Interviewer: The starting design is a nanobody against bacterial large ribosomal subunit protein bL17.

Target sequence: MKKLNVNAAHRLSMMRGMAESIIMTEKIETTVAKAKFLRGFVEKIITTAKASGIHPRRQAARHIKSREAMAKLFKELGPRYKDRPGGYTRIIRLGSRQGDGAQICRIELVK

Starting nanobody: DVQLQASGGGSVQAGGSLRLSCVASQNLLDFNLMGWYRQVPGSQRERVALISNGSKNYAGSVEGRFTISRDNAKNSIYLQMNNLKPEDSAVYYCRALLDSYYWGQGTQVTVSS

Modelled complex:
């Protein structure tokens, strides 16, 4: 297991990867602490994707790397939540992980 | 440097099964997303199946026939392909997301009528 004092750049890189994962698979399991931060991060990206044009796409591309994920974000997720003012994700507690006792949850996109 | 090695391709008659394997050079827990893509000549690589921590995603054309799975102890993901059709013939690639996307070498799957 890798022990890191993750600086801001490393945290951002980790959040970007997790956000892309939830965009593509619509639910992931993680710690409650990470899910709370990830929720805000990914919901901001989805809100950006509700707007049209080149500017929103360039803003989202700061965080989302693959063409496939960008396409899903703008063609599917943005339209899916167009009439929803926020709250595109939910966090479901799954209990404690054996070993370190971390609080585990599932963060998922609402339907 | 991340290395992915795919294997398990081959030739099979329609209706048959194959199991693809992809071994990663490092702990699978480091990856945010892994999966299988396929490509026929002249086309873009298309998604077949994805696996994240706790979730799976399938292309509609393979759902119900293909199963992606993960064995963290072996640093491997698998694609079980059942009821194969000629349309499934392609080069299959595994892909993983860490700080960027990494691709394995392809493995050829050929399904004959």
């Amino acid at each position: 297991m890798k022990k890191l004092n993750v600086n801001a750049a490393h945290r951002l890189s980790m959040m970007r990867g997790m956000a892309e994962s939830i965009i593509m698979t619509e639910k992931i399991e993680t710690t409650v602490a990470k899910a709370k931060f990830l929720r805000g991060f990914v919901e901001k990206i989805i809100t950006t994707a509700k707007a049209s044009g080149i500017h929103p796409r360039r803003q989202a591309a700061r965080h989302i790397k693959s063409r496939e994920a960008m396409a899903k974000l703008f063609k599917e997720l943005g339209p899916r939540y167009k009439d929803r003012p926020g709250g595109y994700t939910r966090i479901i507690r799954l209990g404690s992980r054996q070993g370190d006792g971390a609080q585990i949850c599932r963060i998922e996109l609402v339907k | 440097d991340v290395q992915l090695q795919a294997s398990g391709g081959g030739s099979v008659q329609a209706g048959g099964s194959l199991r693809l394997s992809c071994v990663a050079s490092q702990n699978l827990l480091d990856f945010n997303l892994m999966g299988w893509y396929r490509q026929v000549p002249g086309s873009q690589r298309e998604r077949v199946a994805l696996i994240s921590n706790g979730s799976k995603n399938y292309a509609g054309s393979v759902e119900g026939r293909f199963t992606i799975s993960r064995d963290n102890a072996k640093n491997s993901i698998y694609l079980q392909m059942n009821n194969l059709k000629p349309e499934d013939s392609a080069v299959y690639y595994c892909r993983a997301l860490l700080d960027s996307y990494y691709w394995g070498q392809g493995t050829q799957v050929t399904v004959s009528s």

How does it sit?

Designer: All structures and outcomes here are predictions, as none of these binders has been made or tested. Numbering runs sequentially along each chain.

In CDR1, N32 and L33 lie against a target helix spanning G17 to M24. CDR2 reaches from that helix to the target strand at K27 to E29. In CDR3, L97 and Y101 meet target E20, while framework residues Y37 and R47 engage target E68.

Interviewer: What happens with the binder substitutions S52Q and N57I?

Designer: In CDR2, S52 hydrogen-bonds to target T25, and N57 to the backbone of target M24. Predicted affinity falls. Q52 reaches target I28 and E29 instead, but both original bonds disappear, as does binder S55's bond to the T25 backbone. Losing these polar links probably outweighs the gain.

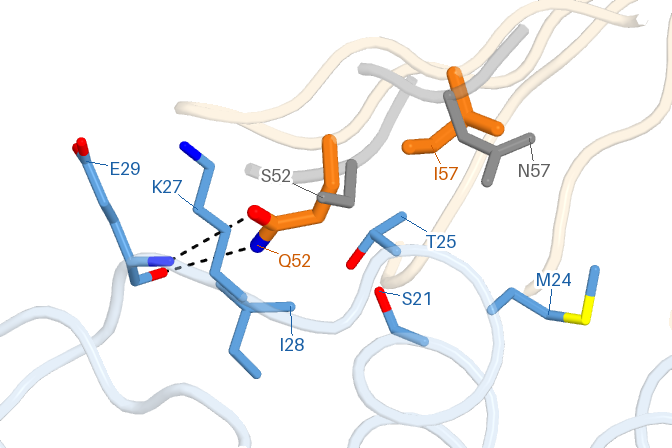
S52Q and N57I, with old side chains gray and new ones orange, beside target M24, T25, I28 and E29 in blue. Dashes in these pictures mark polar contacts in a single prediction; some don't hold up in repeat predictions, and the text doesn't count them.

Interviewer: And L33T, L50V and S55L?

Designer: Both leucines rest on target M24, and S55 bonds to the target's T25 backbone. This design comes out far behind in the prediction, with no reliable placement. Shorter side chains may leave the hydrophobic methionine poorly covered, though the three effects cannot be separated.

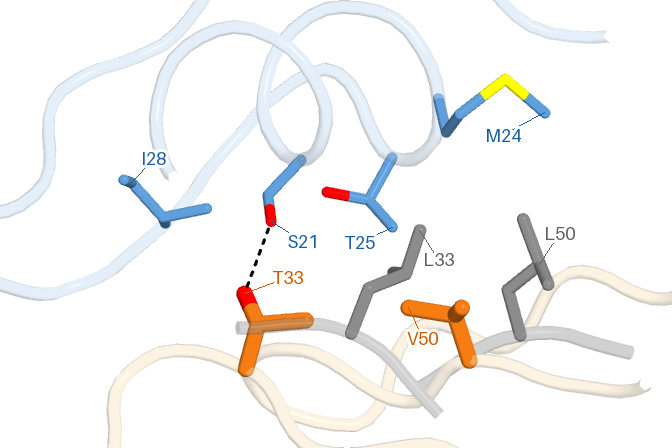
L33T and L50V near target S21, M24 and T25.

Interviewer: What about N32F and N57F?

Designer: N32 lies against target G17 and M18, while N57 contacts target M24 and T25. Predicted affinity rises, and this becomes the working design. F32 extends to target M14, whereas F57 loses the hydrogen bond and only grazes M24. Binder R47 and D99 also gain contacts with target M24 and K65, respectively. An aromatic ring beside methionines plausibly helps, but neither substitution is isolated.

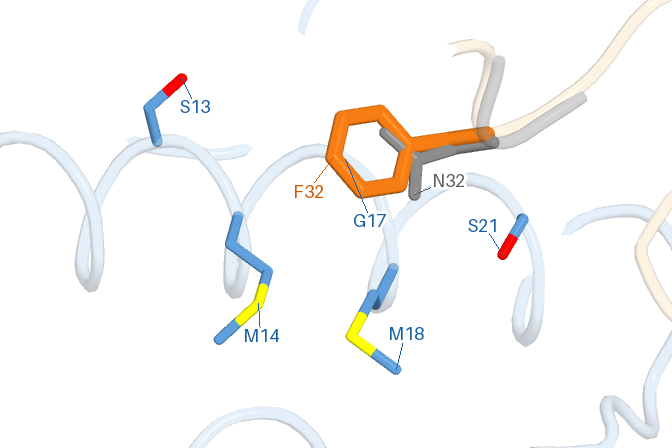
N32F beside target M14, G17 and M18.

Interviewer: How do D99L and Y101N fare on that background?

Designer: Both are in CDR3. The D99 backbone bonds to target K65, and Y101 bonds to target E20 while leaning on S66. Predicted affinity falls sharply, and the pose is uncertain. Asparagine probably lacks the reach and surface to replace tyrosine, although L99 may contribute.

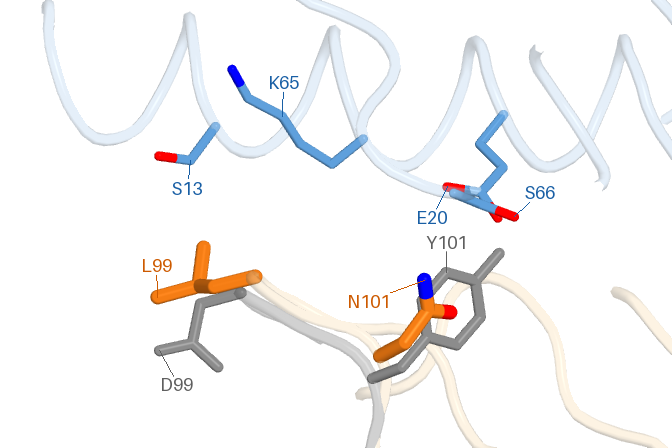
Y101N and D99L with target E20, K65 and S66.

Interviewer: What do L33V, L50Y and S55E do?

Designer: They replace the leucines on target M24 and the serine beside target T25 and K27. The prediction puts this far behind the working design, without a dependable pose. Shrinking one leucine and enlarging the other might spoil the fit around M24.

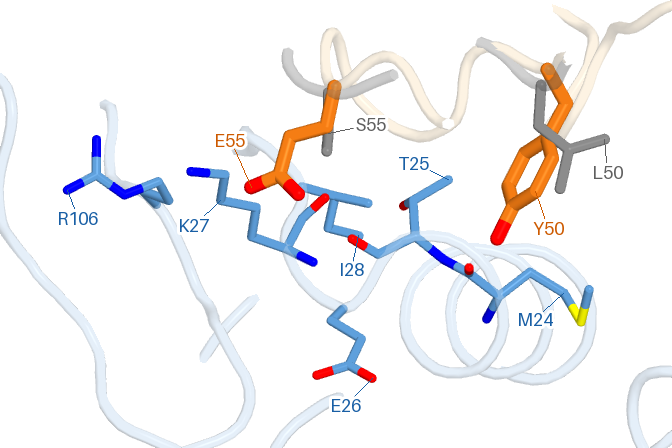
S55E and L50Y, laid onto the earlier design's pose, near target M24, T25 and K27.

Interviewer: And L50G with N53R?

Designer: L50 touches target M24, and N53 lies against target E29, bonding to its backbone. There is a large fall in predicted affinity. G50 makes no lasting contact, and R53 keeps only the backbone-to-backbone bond. Glycine likely leaves a hydrophobic gap, though N53's lost contacts could matter too.

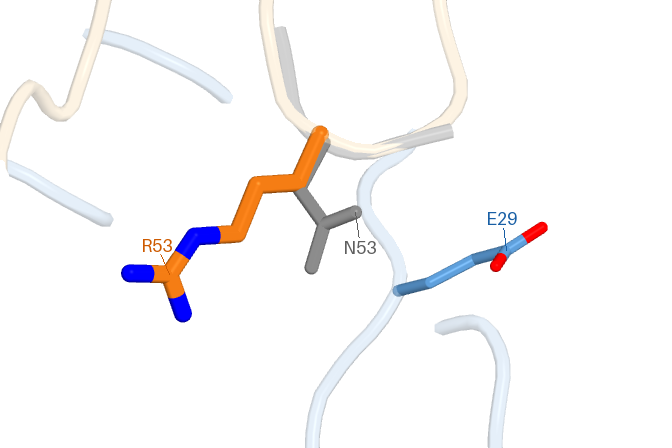
N53R beside target E29.

Interviewer: What of G54S and K56T?

Designer: In CDR2, G54 just brushes target E29, and K56 has no stable partner. The design comes out behind in the prediction. S54 contacts target I28 and bonds to the E29 backbone, but binder N53 loses its backbone pairing there, and T56 stays free. The serine may gain its contacts by disturbing the loop.

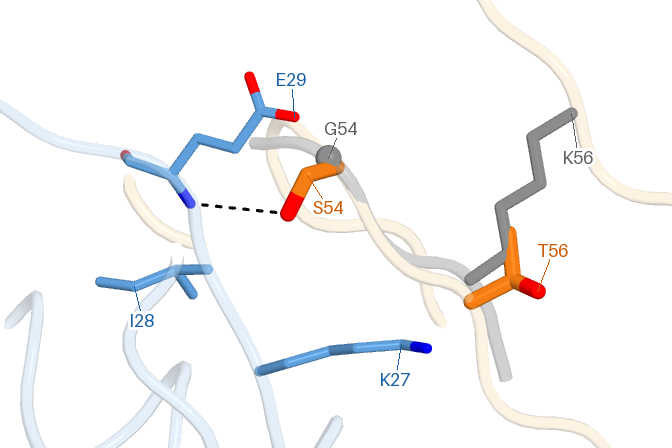
G54S and K56T with target K27, I28 and E29.

Interviewer: How about L33I and S100F?

Designer: L33 sits on target S21 and M24, while S100 in CDR3 skims target K65. Predicted affinity falls steeply. I33 keeps both partners and adds target E20, F100 finds no consistent contact, and binder N53 loosens against target E29. These contacts do not explain so large a drop.

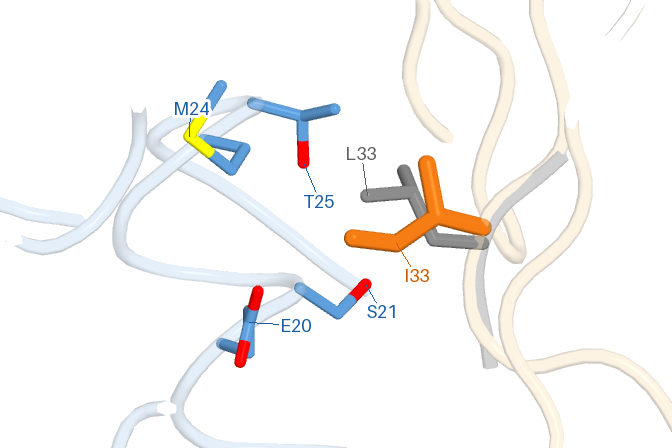
L33I among target E20, S21 and M24.

Interviewer: Suppose the substitutions are F32W, G54R and S55R.

Designer: F32 covers target M14, G17 and M18, and G54 and S55 border the target strand. This lands far behind in the prediction, with no trustworthy placement. All three add bulk, so crowding is one possible cause.

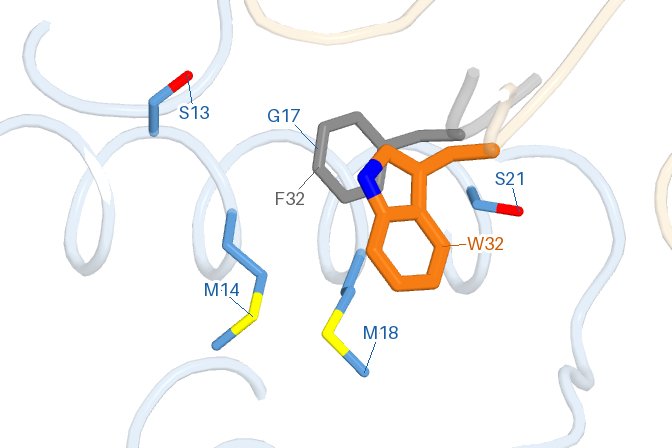
F32W near target M14, G17 and M18.

Interviewer: And F32N, S55G and K56T?

Designer: F32 lies on the target's methionines, S55 contacts target T25 and K27, and K56 is free. Predicted affinity is about level, so the working design stays. N32 keeps only target G17, while G55 and T56 make glancing contacts. A loss at 32 could be offset in CDR2, or all three effects could be small.

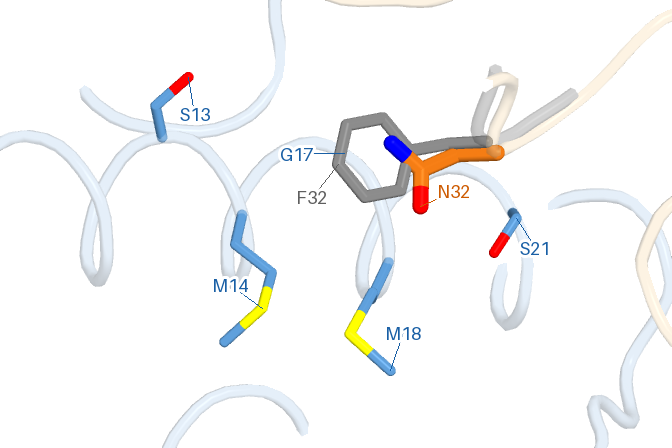
F32N with target M14, G17 and M18.

Interviewer: What comes of F32D, S52T and S100I?

Designer: F32 meets target M14 and M18, S52 bonds to target T25, and S100 lightly touches target K65. Predicted affinity falls a long way, and no clear pose emerges. Burying aspartate's charge against methionines is a likely cost, though the others may share responsibility.

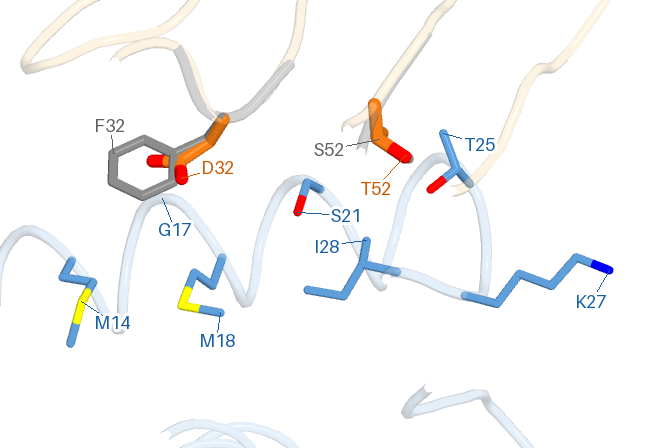
F32D and S52T, laid onto the earlier design's pose, near target M14, M18 and T25.

Interviewer: What about G54R and L97H?

Designer: G54 grazes target E29, and L97 in CDR3 rests against target E20. The pair comes out far behind in the prediction, its placement unresolved. The CDR2 loop may need glycine's flexibility, or histidine may fit poorly where leucine lies.

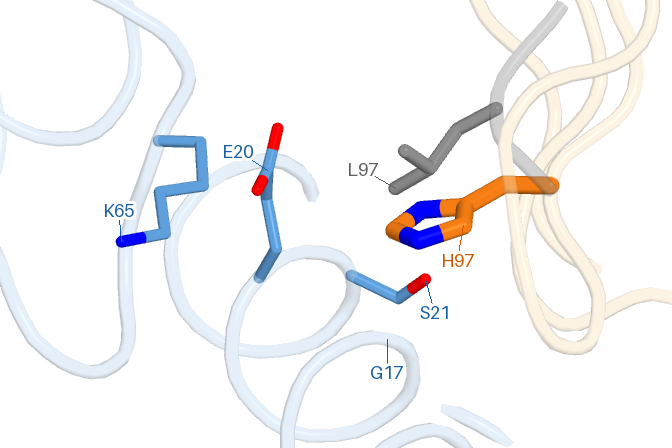
L97H near target G17, E20 and S21.

Interviewer: And S55R with L97D?

Designer: S55 lies beside target K27, and L97 beside target E20. Again predicted affinity falls heavily, with no reliable pose. Each substitution would bring like charges together, so repulsion is a reasonable guess.

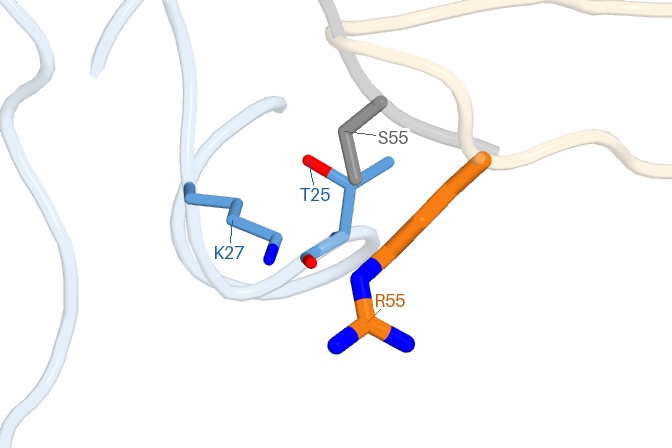
S55R beside target T25 and K27.

Interviewer: How do L50P and S55T compare?

Designer: L50 covers target M24, and S55 bonds to the target's T25 backbone. The prediction leaves this design far behind and cannot place it firmly. Proline may distort the strand leading into CDR2. Every design so far that replaces L50 fares badly, though each carries other substitutions.

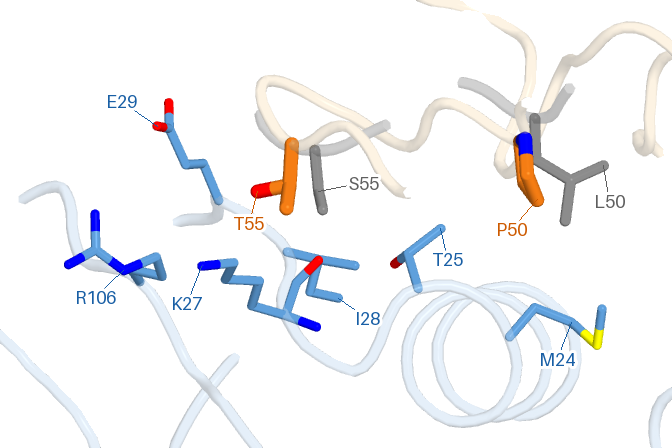
S55T and L50P with target M24, T25 and K27.

Interviewer: What happens with S52N, N53R and K56T?

Designer: S52 bonds to target T25, N53 pairs with target E29, and K56 has no regular contact. This comes out ahead in the prediction and becomes the working design. N52 hydrogen-bonds to target S21, T25 and the K27 backbone, and touches I28. R53 keeps the backbone pairing, though near the like charge of target R97, and T56 remains free. Asparagine's amide, bridging helix and strand, is a plausible explanation, but its effect is not isolated.

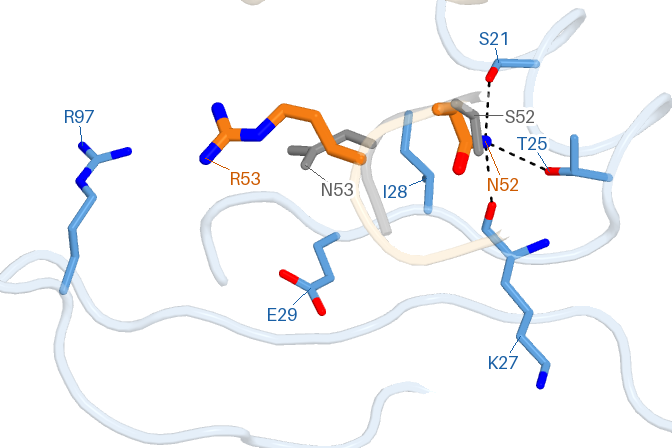
S52N and N53R with target S21, T25, K27, E29 and R97.

Interviewer: And S55G with F57N?

Designer: S55 now bonds to target T25 and the K27 backbone, while F57 only brushes target M24 and T25. Predicted affinity rises, and both substitutions join the working design. The restored N57 bonds to the M24 backbone and fits against M24 and T25, whereas G55 makes little contact. Recovering that bond may outweigh losing serine's, or glycine may ease the loop.

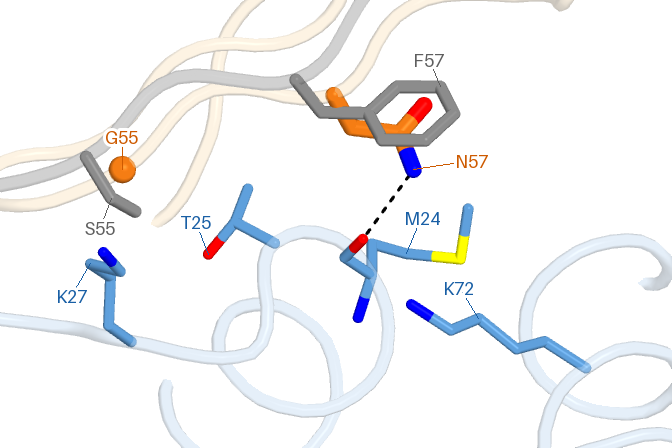
F57N and S55G near target M24, T25 and K27.

Interviewer: What do L33V and G55L do?

Designer: L33 rests on target S21 and M24, and G55 skims target T25 and K27. The design comes out behind in the prediction, and its pose shifts. V33 loses M24, L55 lies along target K27 to E29, and binder F32 leaves target M14 and G17. Less bulk at 33 and more at 55 may tip the nanobody away from the helix.

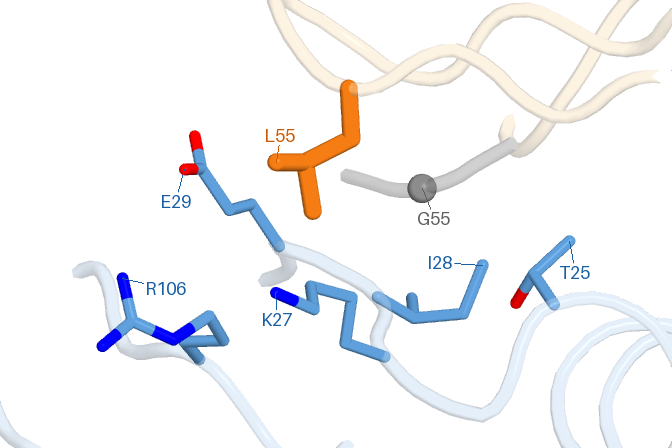
G55L beside target K27, I28 and E29.

Interviewer: Which design is best overall?

Designer: The one carrying N32F, S52N, N53R, S55G and K56T, with position 57 back to asparagine. It comes out far ahead of the start in the prediction, with a confidently modelled interface.

Final sequence: DVQLQASGGGSVQAGGSLRLSCVASQNLLDFFLMGWYRQVPGSQRERVALINRGGTNYAGSVEGRFTISRDNAKNSIYLQMNNLKPEDSAVYYCRALLDSYYWGQGTQVTVSS

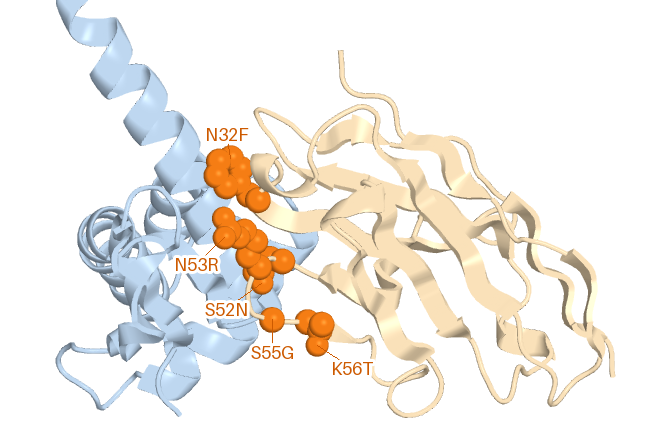
The final complex, with the target pale blue, the binder pale orange and side chains that differ from the start as orange spheres.

Interviewer: What does this target want from a binder?

Designer: The predictions favor hydrophobic cover for its helix: F32 over target M14, G17 and M18, and L33 and L50 around target M24. Where helix meets strand, they favor compact hydrogen-bonding side chains, with N52 reaching target S21, T25 and K27, and N57 the M24 backbone. Binder L97 and Y101 hold target E20, while binder Y37, R47 and R95 surround target E68, R95 through a salt bridge.

They also favor keeping 54 and 55 small. Avoid replacing the leucines at 33 and 50, putting charge at 32 or 97, or shortening Y101, bearing in mind that each warning rests on substitutions made in combination.